Designing a small helical binder for oligoribonuclease

The target is oligoribonuclease: MLVWIDLEMTGLDPERDVIVEIATLITSDELEIVAEGPDLVIHHPDETLSIMNDYVRNMHETSGLLTEIEQSSLSLEQAGIETLQFIQSHVQEAGSVPLCGNSIGTDRRFLIKAFPEIDNFLHYRCIDVSTIKELARRWNPDVLTNAPKKSGGHRALNDIQESVIELRYYRDHFINSN

The starting binder, a miniprotein of 69 residues, is: HLSPRDQEIAKKVIAVLENGDKEQRAEALAWAKENADDAEAVVVFLAIRFQGDQEVSAQVIKFYYENIK

Predicted starting complex, target first:
Amino acid sequence: MLVWIDLEMTGLDPERDVIVEIATLITSDELEIVAEGPDLVIHHPDETLSIMNDYVRNMHETSGLLTEIEQSSLSLEQAGIETLQFIQSHVQEAGSVPLCGNSIGTDRRFLIKAFPEIDNFLHYRCIDVSTIKELARRWNPDVLTNAPKKSGGHRALNDIQESVIELRYYRDHFINSN
Amino acid sequence: HLSPRDQEIAKKVIAVLENGDKEQRAEALAWAKENADDAEAVVVFLAIRFQGDQEVSAQVIKFYYENIK
């Protein structure tokens, strides 16, 4: 099984910025969806959100996420508990399943700080779709050109679903095409 | 932590981000992406380094979401 996580944040600095949305998805090793986890929008005080620069603020306004953050009553701690409970309902052994996503290294820096229990439950290795994309760019750029276009919606559950579709594309047209 | 090669790439891009126009900054970021050992690490480093400059930070973060993530 594979655990997919995507985060939305107020920026890229895990020492300053905070997680505002977390979504989780479980797939089989063959990239079939086993379970859709919760898509959790996390409330933060206005002072915490004020650090967003204009690009990030506009991105979250356009996606509708900023309004949902302001209306949410869910704490960061409760979001971590619900996410871990979902993962553990499908994965029995700690350290047995890698973390999957797109540019997942940045997300993992936030997970280590905000949700160390989730990070400790997952295997230390990642499956990063962006790594496969960079290989396709170098070794078969036509595969990259024909990859499915992302919606650019910047919502965590939709972004994970698109990342799974993207990895299936690379499996079928880049890795297994031989 | 950036590799020694990526530290040198970051230094060159910093000079452009400090002194260049919007187009020059975009070209420098694209160059860093093509040449870095770890392009994500370099771009995240630059976003943090310039977080006090709203215009430059917004441009670097935009580049991250459009070209890295």
């Amino acid at each position: 099984m594979l655990v997919w996580i995507d985060l939305e944040m107020t920026g890229l600095d895990p020492e300053r910025d905070v997680i505002v949305e977390i979504a989780t998805l479980i797939t089989s090793d063959e990239l079939e969806i086993v379970a859709e986890g919760p898509d959790l929008v996390i409330h933060h005080p206005d002072e915490t959100l004020s650090i967003m620069n204009d690009y990030v603020r506009n991105m979250h306004e356009t996606s509708g996420l900023l309004t949902e953050i302001e209306q949410s009553s869910l704490s960061l701690e409760q979001a971590g508990i619900e996410t871990l409970q979902f993962i553990q309902s499908h994965v029995q052994e700690a350290g047995s399943v890698p973390l999957c996503g797109n540019s997942i290294g940045t997300d993992r820096r936030f997970l280590i700080k905000a949700f160390p229990e989730i990070d400790n439950f997952l295997h230390y290795r990642c499956i990063d779709v962006s790594t496969i994309k960079e290989l396709a760019r170098r070794w078969n750029p036509d595969v990259l050109t024909n990859a499915p276009k992302k919606s650019g919606g910047h919502r965590a559950l939709n972004d994970i679903q698109e990342s799974v579709i993207e990895l299936r594309y690379y499996r079928d047209h880049f890795i297994n095409s031989n | 932590h950036l590799s020694p090669r990526d530290q040198e790439i970051a230094k060159k891009v910093i000079a452009v981000l400090e002194n260049g126009d919007k187009e020059q900054r975009a070209e420098a970021l694209a160059w860093a992406k093509e040449n870095a050992d770890d392009a994500e690490a370099v771009v995240v480093f630059l976003a943090i380094r310039f977080q006090g400059d709203q215009e430059v930070s917004a441009q670097v973060i935009k580049f991250y979401y459009e070209n890295i993530k």

The binder meets the target mainly through its third and fourth helices. The fourth lies against the target's Asn53, Tyr55, Val56 and Met59 and also reaches Leu12 and His154. The third helix and the loop after it touch the target's Asp13, Arg16, Ser103 and Thr106, while the binder's terminal Lys69 pairs with the target's Asp6.

All structures and binding effects here are computed, and would need experiments to confirm them. Each trial makes replacements in the parent, meaning the best design so far, and is compared with it.

Trial 1 is A41D+A58S, and what it produces is tighter predicted binding. The binder's Ala41 had no stable contact, whereas Asp41 forms a salt bridge with the target's Arg109. Ser58, much like the alanine before it, only grazes the target around Asn53 and Tyr55, and the binder's Gln54 now rests against the target's Asp54. The new charge pair is the likeliest explanation, though neither replacement is tested alone. Both go into the parent.

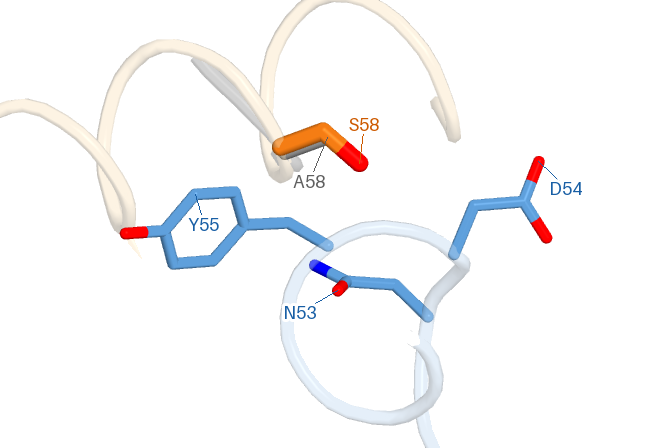
A58S beside the target's Asn53, Asp54 and Tyr55, with the old side chain in gray, the new one in orange and target residues in blue. Only one of the repeated predictions is pictured each time, with dashes for its possible hydrogen bonds; the description keeps to bonds found in a majority of the models.

In trial 2, the calculations indicate that Q54N favors complex formation. The binder's Gln54 already hydrogen-bonded to the target's Asp54. Asparagine, one carbon shorter, keeps that bond and also engages the same residue's backbone. Nearby, the binder's Ser58 gains hydrogen bonds to the target's Asn53 and to the backbone of Asp54 and Tyr55. The shorter amide may let this end of the helix settle closer. Asn54 is carried forward.

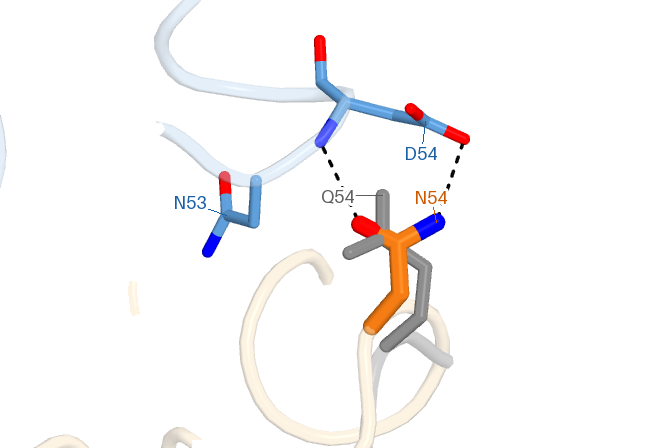
Q54N with the target's Asn53 and Asp54.

Trial 3 tries K33L+E34D+S58A+K62E, which I read as a predicted loss for binding. Little changes at three positions: binder residue 33 still only brushes the target, Asp34 keeps the salt bridge to the target's Arg137, and Glu62 lies on the target's Tyr55 as lysine did. Ala58, however, has no hydroxyl, and the serine's hydrogen bonds vanish. That is a plausible cause, although the other replacements may contribute. The parent stays.

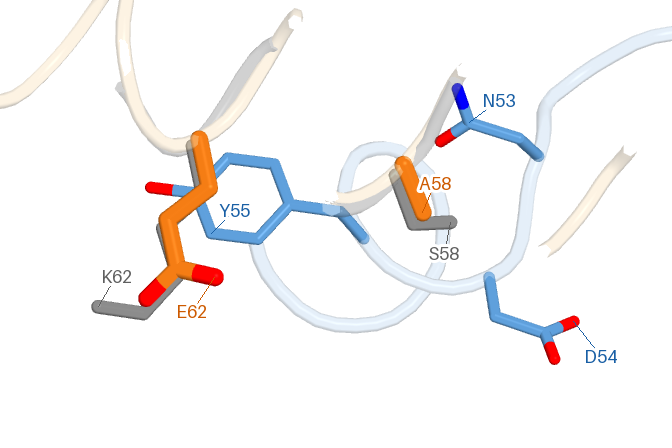
S58A and K62E near the target's Asn53, Asp54 and Tyr55.

With F50V+G52E+I61S+K62Q in trial 4, predicted binding rises. Where the binder's Gly52 made no lasting contact, Glu52 forms a salt bridge with the target's Arg16. Ser61 gives up isoleucine's hydrophobic contacts with the target's Leu12 and Val56, stays against Tyr55 and hydrogen-bonds to Asn53, which the binder's Ser58 releases. Gln62 still leans on the target's Tyr55, and position 50 makes no stable contact either way. The new polar pairings probably outweigh the lost packing, but the credit belongs to the set, and all four replacements join the parent.

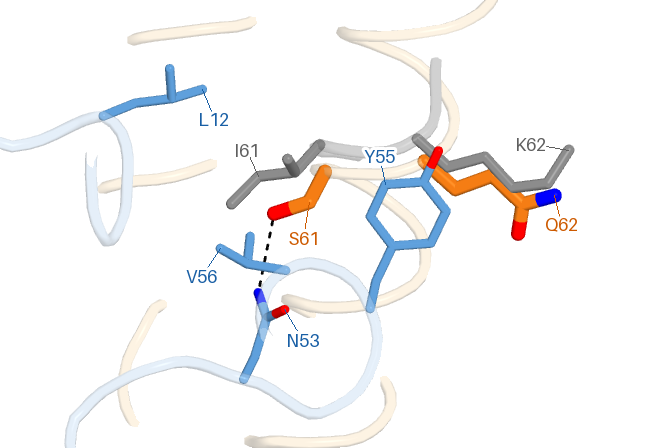
I61S and K62Q with the target's Leu12, Asn53, Tyr55 and Val56.

What E40M+Q51M produces in trial 5 is weaker modelled binding. The binder's Glu40 sits uncomfortably near the target's Asp128, so removing its charge looks attractive, but it also hydrogen-bonds to Thr106. Met40 only rests against the target's Ser103 and Gly105. Likewise, Met51 touches the target's Asp13 and Arg16 without glutamine's hydrogen bond to Asp13. The binder's Ala47 and Tyr64 pick up contacts, apparently too little to make up for putting greasy side chains on polar partners. Neither methionine is kept.

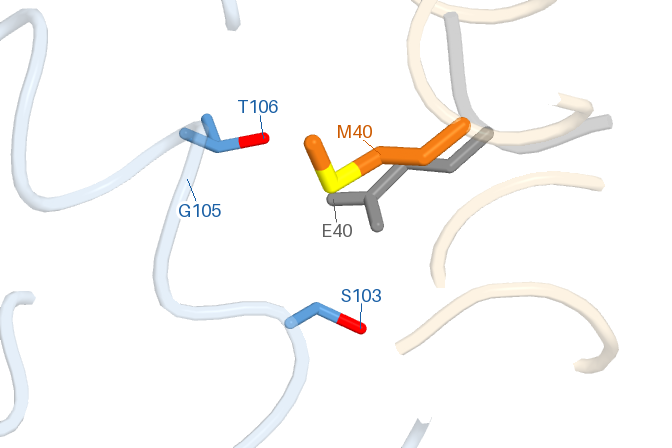
E40M beside the target's Ser103, Gly105 and Thr106.

For trial 6, the calculations indicate that Q51D+S57N strongly disfavors the complex. The binder's Asp51 gains a salt bridge with the target's Arg16, but it loses the hydrogen bond to Asp13 and puts a negative charge beside that carboxylate. Asn57 bonds to the target's Asn53 as serine did, while the binder's Ser61 slips off the target's Tyr55. Repulsion at position 51 is a reasonable suspect, since a salt bridge need not help when a like charge sits next door. The parent is unchanged.

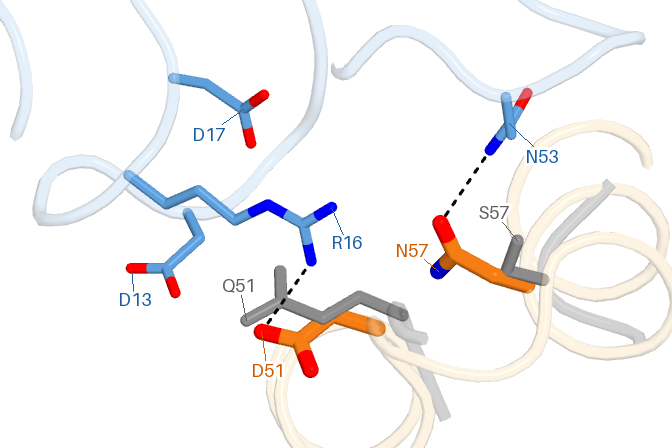
Q51D and S57N with the target's Asp13, Arg16, Asp17 and Asn53.

Trial 7 combines D41E+V44H+Q51D+Q62L, and as I see it, this is a large predicted loss. The variant cannot be placed reliably on the target, so there are no new contacts to read. It lengthens the acid that paired with the target's Arg109, puts a larger, polar ring where valine touched Leu12, returns an acid to the neighborhood of Asp13, and changes a contact with Tyr55. Any of these could matter, and none is retained.

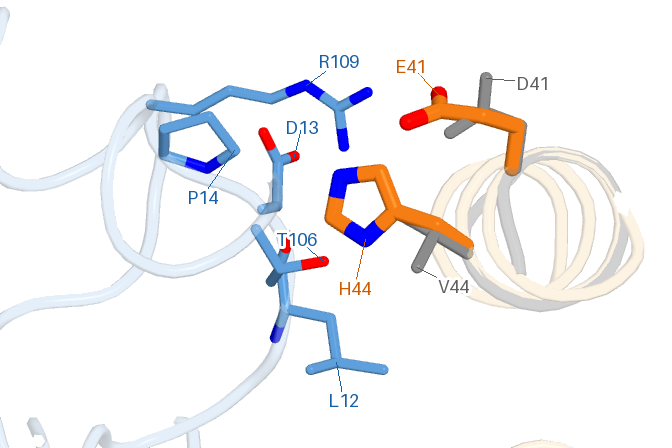
V44H and D41E, with the variant laid onto the earlier design's pose, near the target's Leu12, Asp13, Pro14, Thr106 and Arg109.

Given S58R+Q62R in trial 8, computed binding drops sharply. Both arginines lie against the target's Tyr55, and Arg58 forms a salt bridge with its Asp54. But the backbone hydrogen bonds made by the binder's Ser58 are gone, and the binder's Asn54 loses its hold on the target's Asp54. A long side chain seems to disrupt a close-fitting network that one charge pair cannot replace. The parent stands.

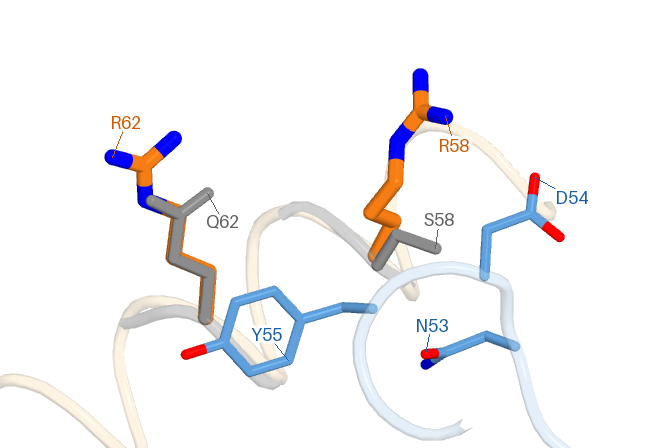
S58R and Q62R with the target's Asn53, Asp54 and Tyr55.

Trial 9 brings E40D+Q51E+Q62I+Y64H, and the predicted result is much weaker binding. No dependable binding arrangement emerges. In the parent, these binder positions engage the target's Thr106, Asp13, Tyr55 and Leu12, respectively. Glu51 would again bring a negative charge toward the target's Asp13, but with so much altered the cause remains open, and the variant is dropped.

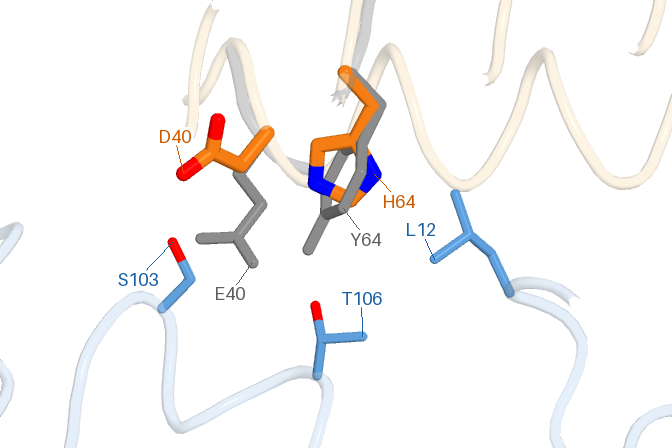
E40D and Y64H, with the variant superimposed on the earlier design's pose, near the target's Leu12, Ser103 and Thr106.

In trial 10, the calculations suggest that I48R+S61Y disfavors complex formation. The binder's Arg48 keeps isoleucine's contact with the target's Asp13 and adds a salt bridge to it. Tyr61 spreads over the target's Gly11, Leu12, Tyr55 and Val56 and hydrogen-bonds to the Leu12 backbone, but gives up serine's bond to Asn53. The interface looks richer, so the contacts do not readily explain the result. Perhaps the lost bond, or the cost of fitting larger side chains, outweighs the additions. The parent keeps Ile48 and Ser61.

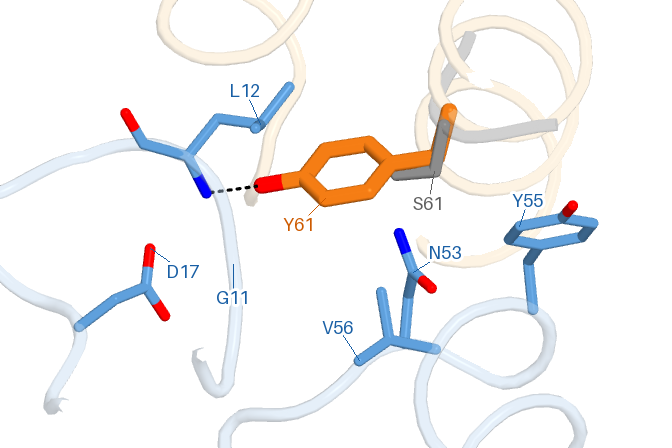
S61Y among the target's Gly11, Leu12, Asp17, Asn53, Tyr55 and Val56.

Trial 11 is Y65I+E66D, which I count as a major loss in predicted binding. The modelled complex becomes too uncertain to interpret. The binder's Tyr65 had spanned the target's Tyr55, Met59 and His154, while Glu66 hardly reached Tyr55. Losing the broad aromatic ring is therefore the likelier cause, though it is not isolated here. Neither replacement survives.

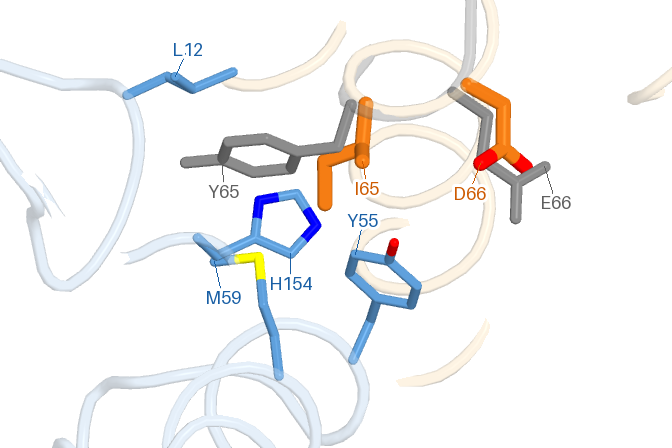
Y65I and E66D, with the variant laid onto the earlier design's pose, near the target's Leu12, Tyr55, Met59 and His154.

With Q62I alone in trial 12, predicted binding falls. Isoleucine lies against the target's Tyr55 just as glutamine did, but the binder's Ser58, a helical turn away, stops touching that ring. A side chain branched close to the backbone may disturb the local fit, and extra hydrophobicity evidently brings no net benefit here. Gln62 stays.

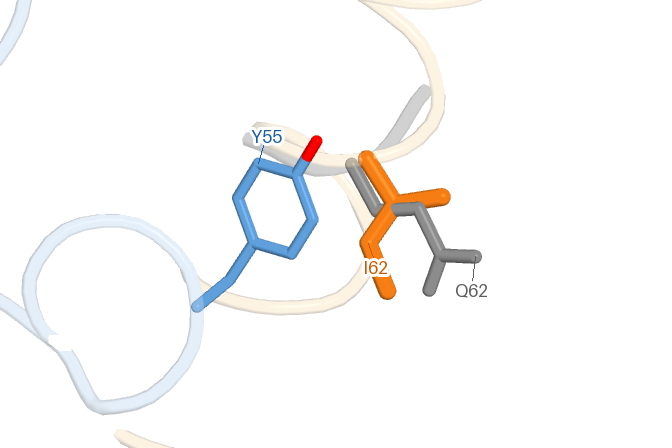
Q62I against the target's Tyr55.

What Y64L produces in trial 13 is far weaker predicted binding. The binder's Tyr64 rested on the target's Leu12, and leucine might seem a natural partner for another leucine, yet the variant has no trustworthy placement on the target. As the only replacement, it shows that the predictions depend heavily on this tyrosine, whether for its reach, its flat ring or its hydroxyl. Tyr64 remains in the parent.

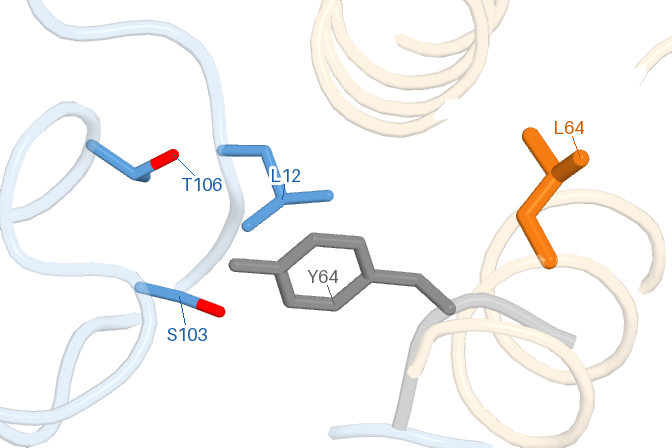
Y64L, with the variant superimposed on the earlier design's pose, near the target's Leu12, Ser103 and Thr106.

For trial 14, the calculations indicate that S57F+S58A+Q62L+K69Y heavily disfavors the complex. Again the binder's position is unresolved. The replacements remove the serine hydroxyls that bonded to the target's Asn53 and the Asp54–Tyr55 backbone, along with the lysine that bridged its Asp6 and Asp107. Stripping polar anchors from both ends of the fourth helix could well account for this. The parent carries on.

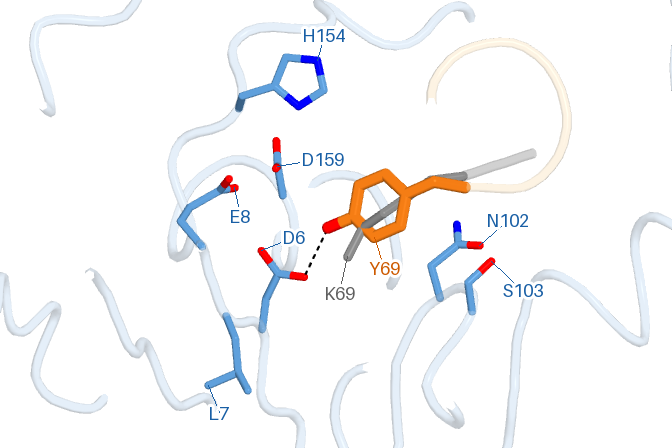
K69Y near the target's Asp6, Leu7, Glu8, Asn102, Ser103, His154 and Asp159.

Trial 15 tests E52V+S61E+Y64F+Y65L, to my eye a severe predicted loss. With no reliable complex, only the parent's contacts offer clues. Valine cannot pair with the target's Arg16, glutamate is larger than the serine beside the target's Asn53, and both interface tyrosines of the binder are altered. This says little about whether Phe64 alone would serve. The set is discarded.

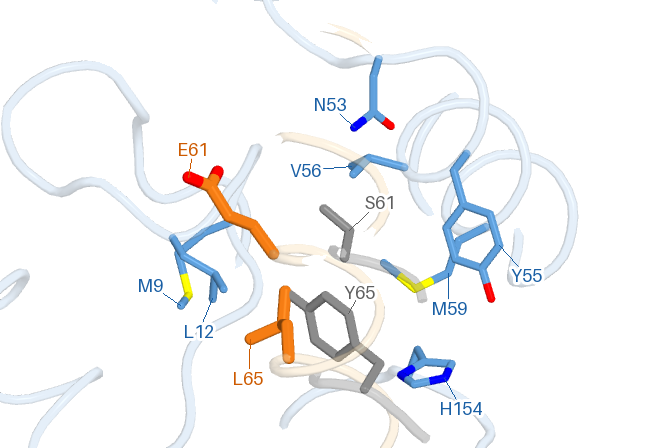
Y65L and S61E with the target's Met9, Leu12, Asn53, Tyr55, Val56, Met59 and His154.

Given E40K+E52Q+E66S+K69Y in trial 16, modelled binding drops steeply. The binder's Gln52 no longer holds the target's Arg16, and Tyr69 only skims the surface where lysine paired with Asp6 and Asp107. Lys40 exchanges the hydrogen bond to the target's Thr106 for one to the Ser103 backbone, and Ser66 stays peripheral. The binder's Asp41 also loses the target's Arg109. The widespread loss of charge pairing probably drives the result, and the parent is retained.

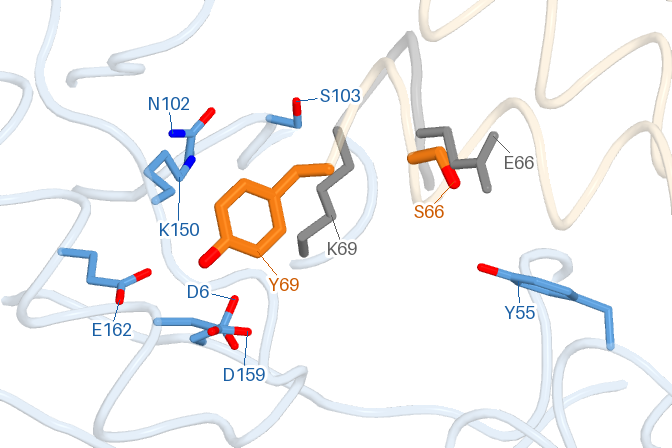
K69Y and E66S with the target's Asp6, Tyr55, Asn102, Ser103, Lys150, Asp159 and Glu162.

In trial 17, what S58Y+Y65E produces is much weaker predicted binding. The binder's Tyr58 touches the target's Asp54 and Tyr55 without serine's backbone hydrogen bonds, and the binder's Asn54 loses its own backbone bond, as it did with Arg58. Glu65 still meets the target's Tyr55 and Met59 but not His154, and the binder's Lys69 lets go of Asp6. Bulk at position 58 and an acid in place of the ring at 65 both look costly. Neither is adopted.

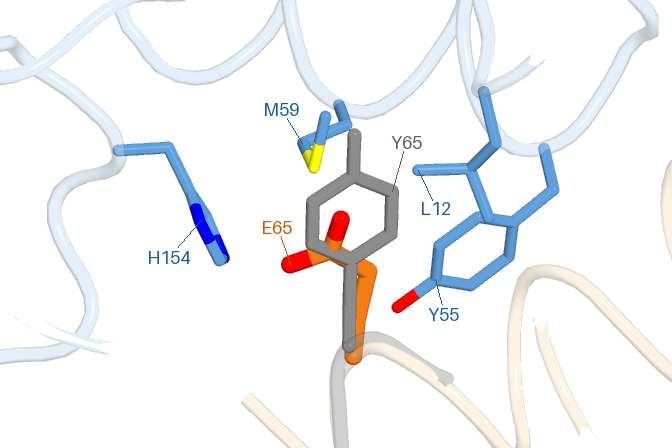
Y65E beside the target's Leu12, Tyr55, Met59 and His154.

The best design overall is the one from trial 4, carrying A41D+F50V+G52E+Q54N+A58S+I61S+K62Q. Its predicted binding is far better than the starting binder's, and its interface is modelled with confidence.

Its sequence is: HLSPRDQEIAKKVIAVLENGDKEQRAEALAWAKENADDAEDVVVFLAIRVQEDNEVSSQVSQFYYENIK

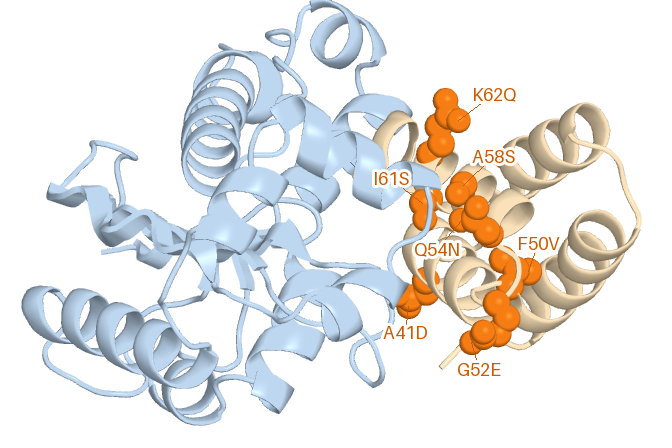
The whole final complex, with the target in pale blue, the binder in pale orange and the side chains that differ from the start as orange spheres.

The predictions favor small polar side chains facing the target's Asn53, Asp54 and Tyr55: asparagine at binder position 54 and serines at 57, 58 and 61, with glutamine preferred over isoleucine at 62. Farther along, they favor tyrosines at 64 and 65, covering the target's Leu12, Tyr55, Met59 and His154, while the binder's Val44 and Ile48 add contacts from the third helix. Around this core, the favored binder offers Asp41 to the target's Arg109, Glu52 to Arg16, and Lys69 to Asp6 and Asp107, plus hydrogen bonds from Glu40 to Thr106 and from neutral Gln51 to Asp13.

The evidence is cleanest for Asn54, Gln62 and Tyr64, where single replacements were tested, and the rest is inferred from combinations. On that basis, the predictions argue against bulk at binder position 58, an acid at 51, giving up either interface tyrosine, and trading established hydrogen bonds or salt bridges for extra hydrophobic surface.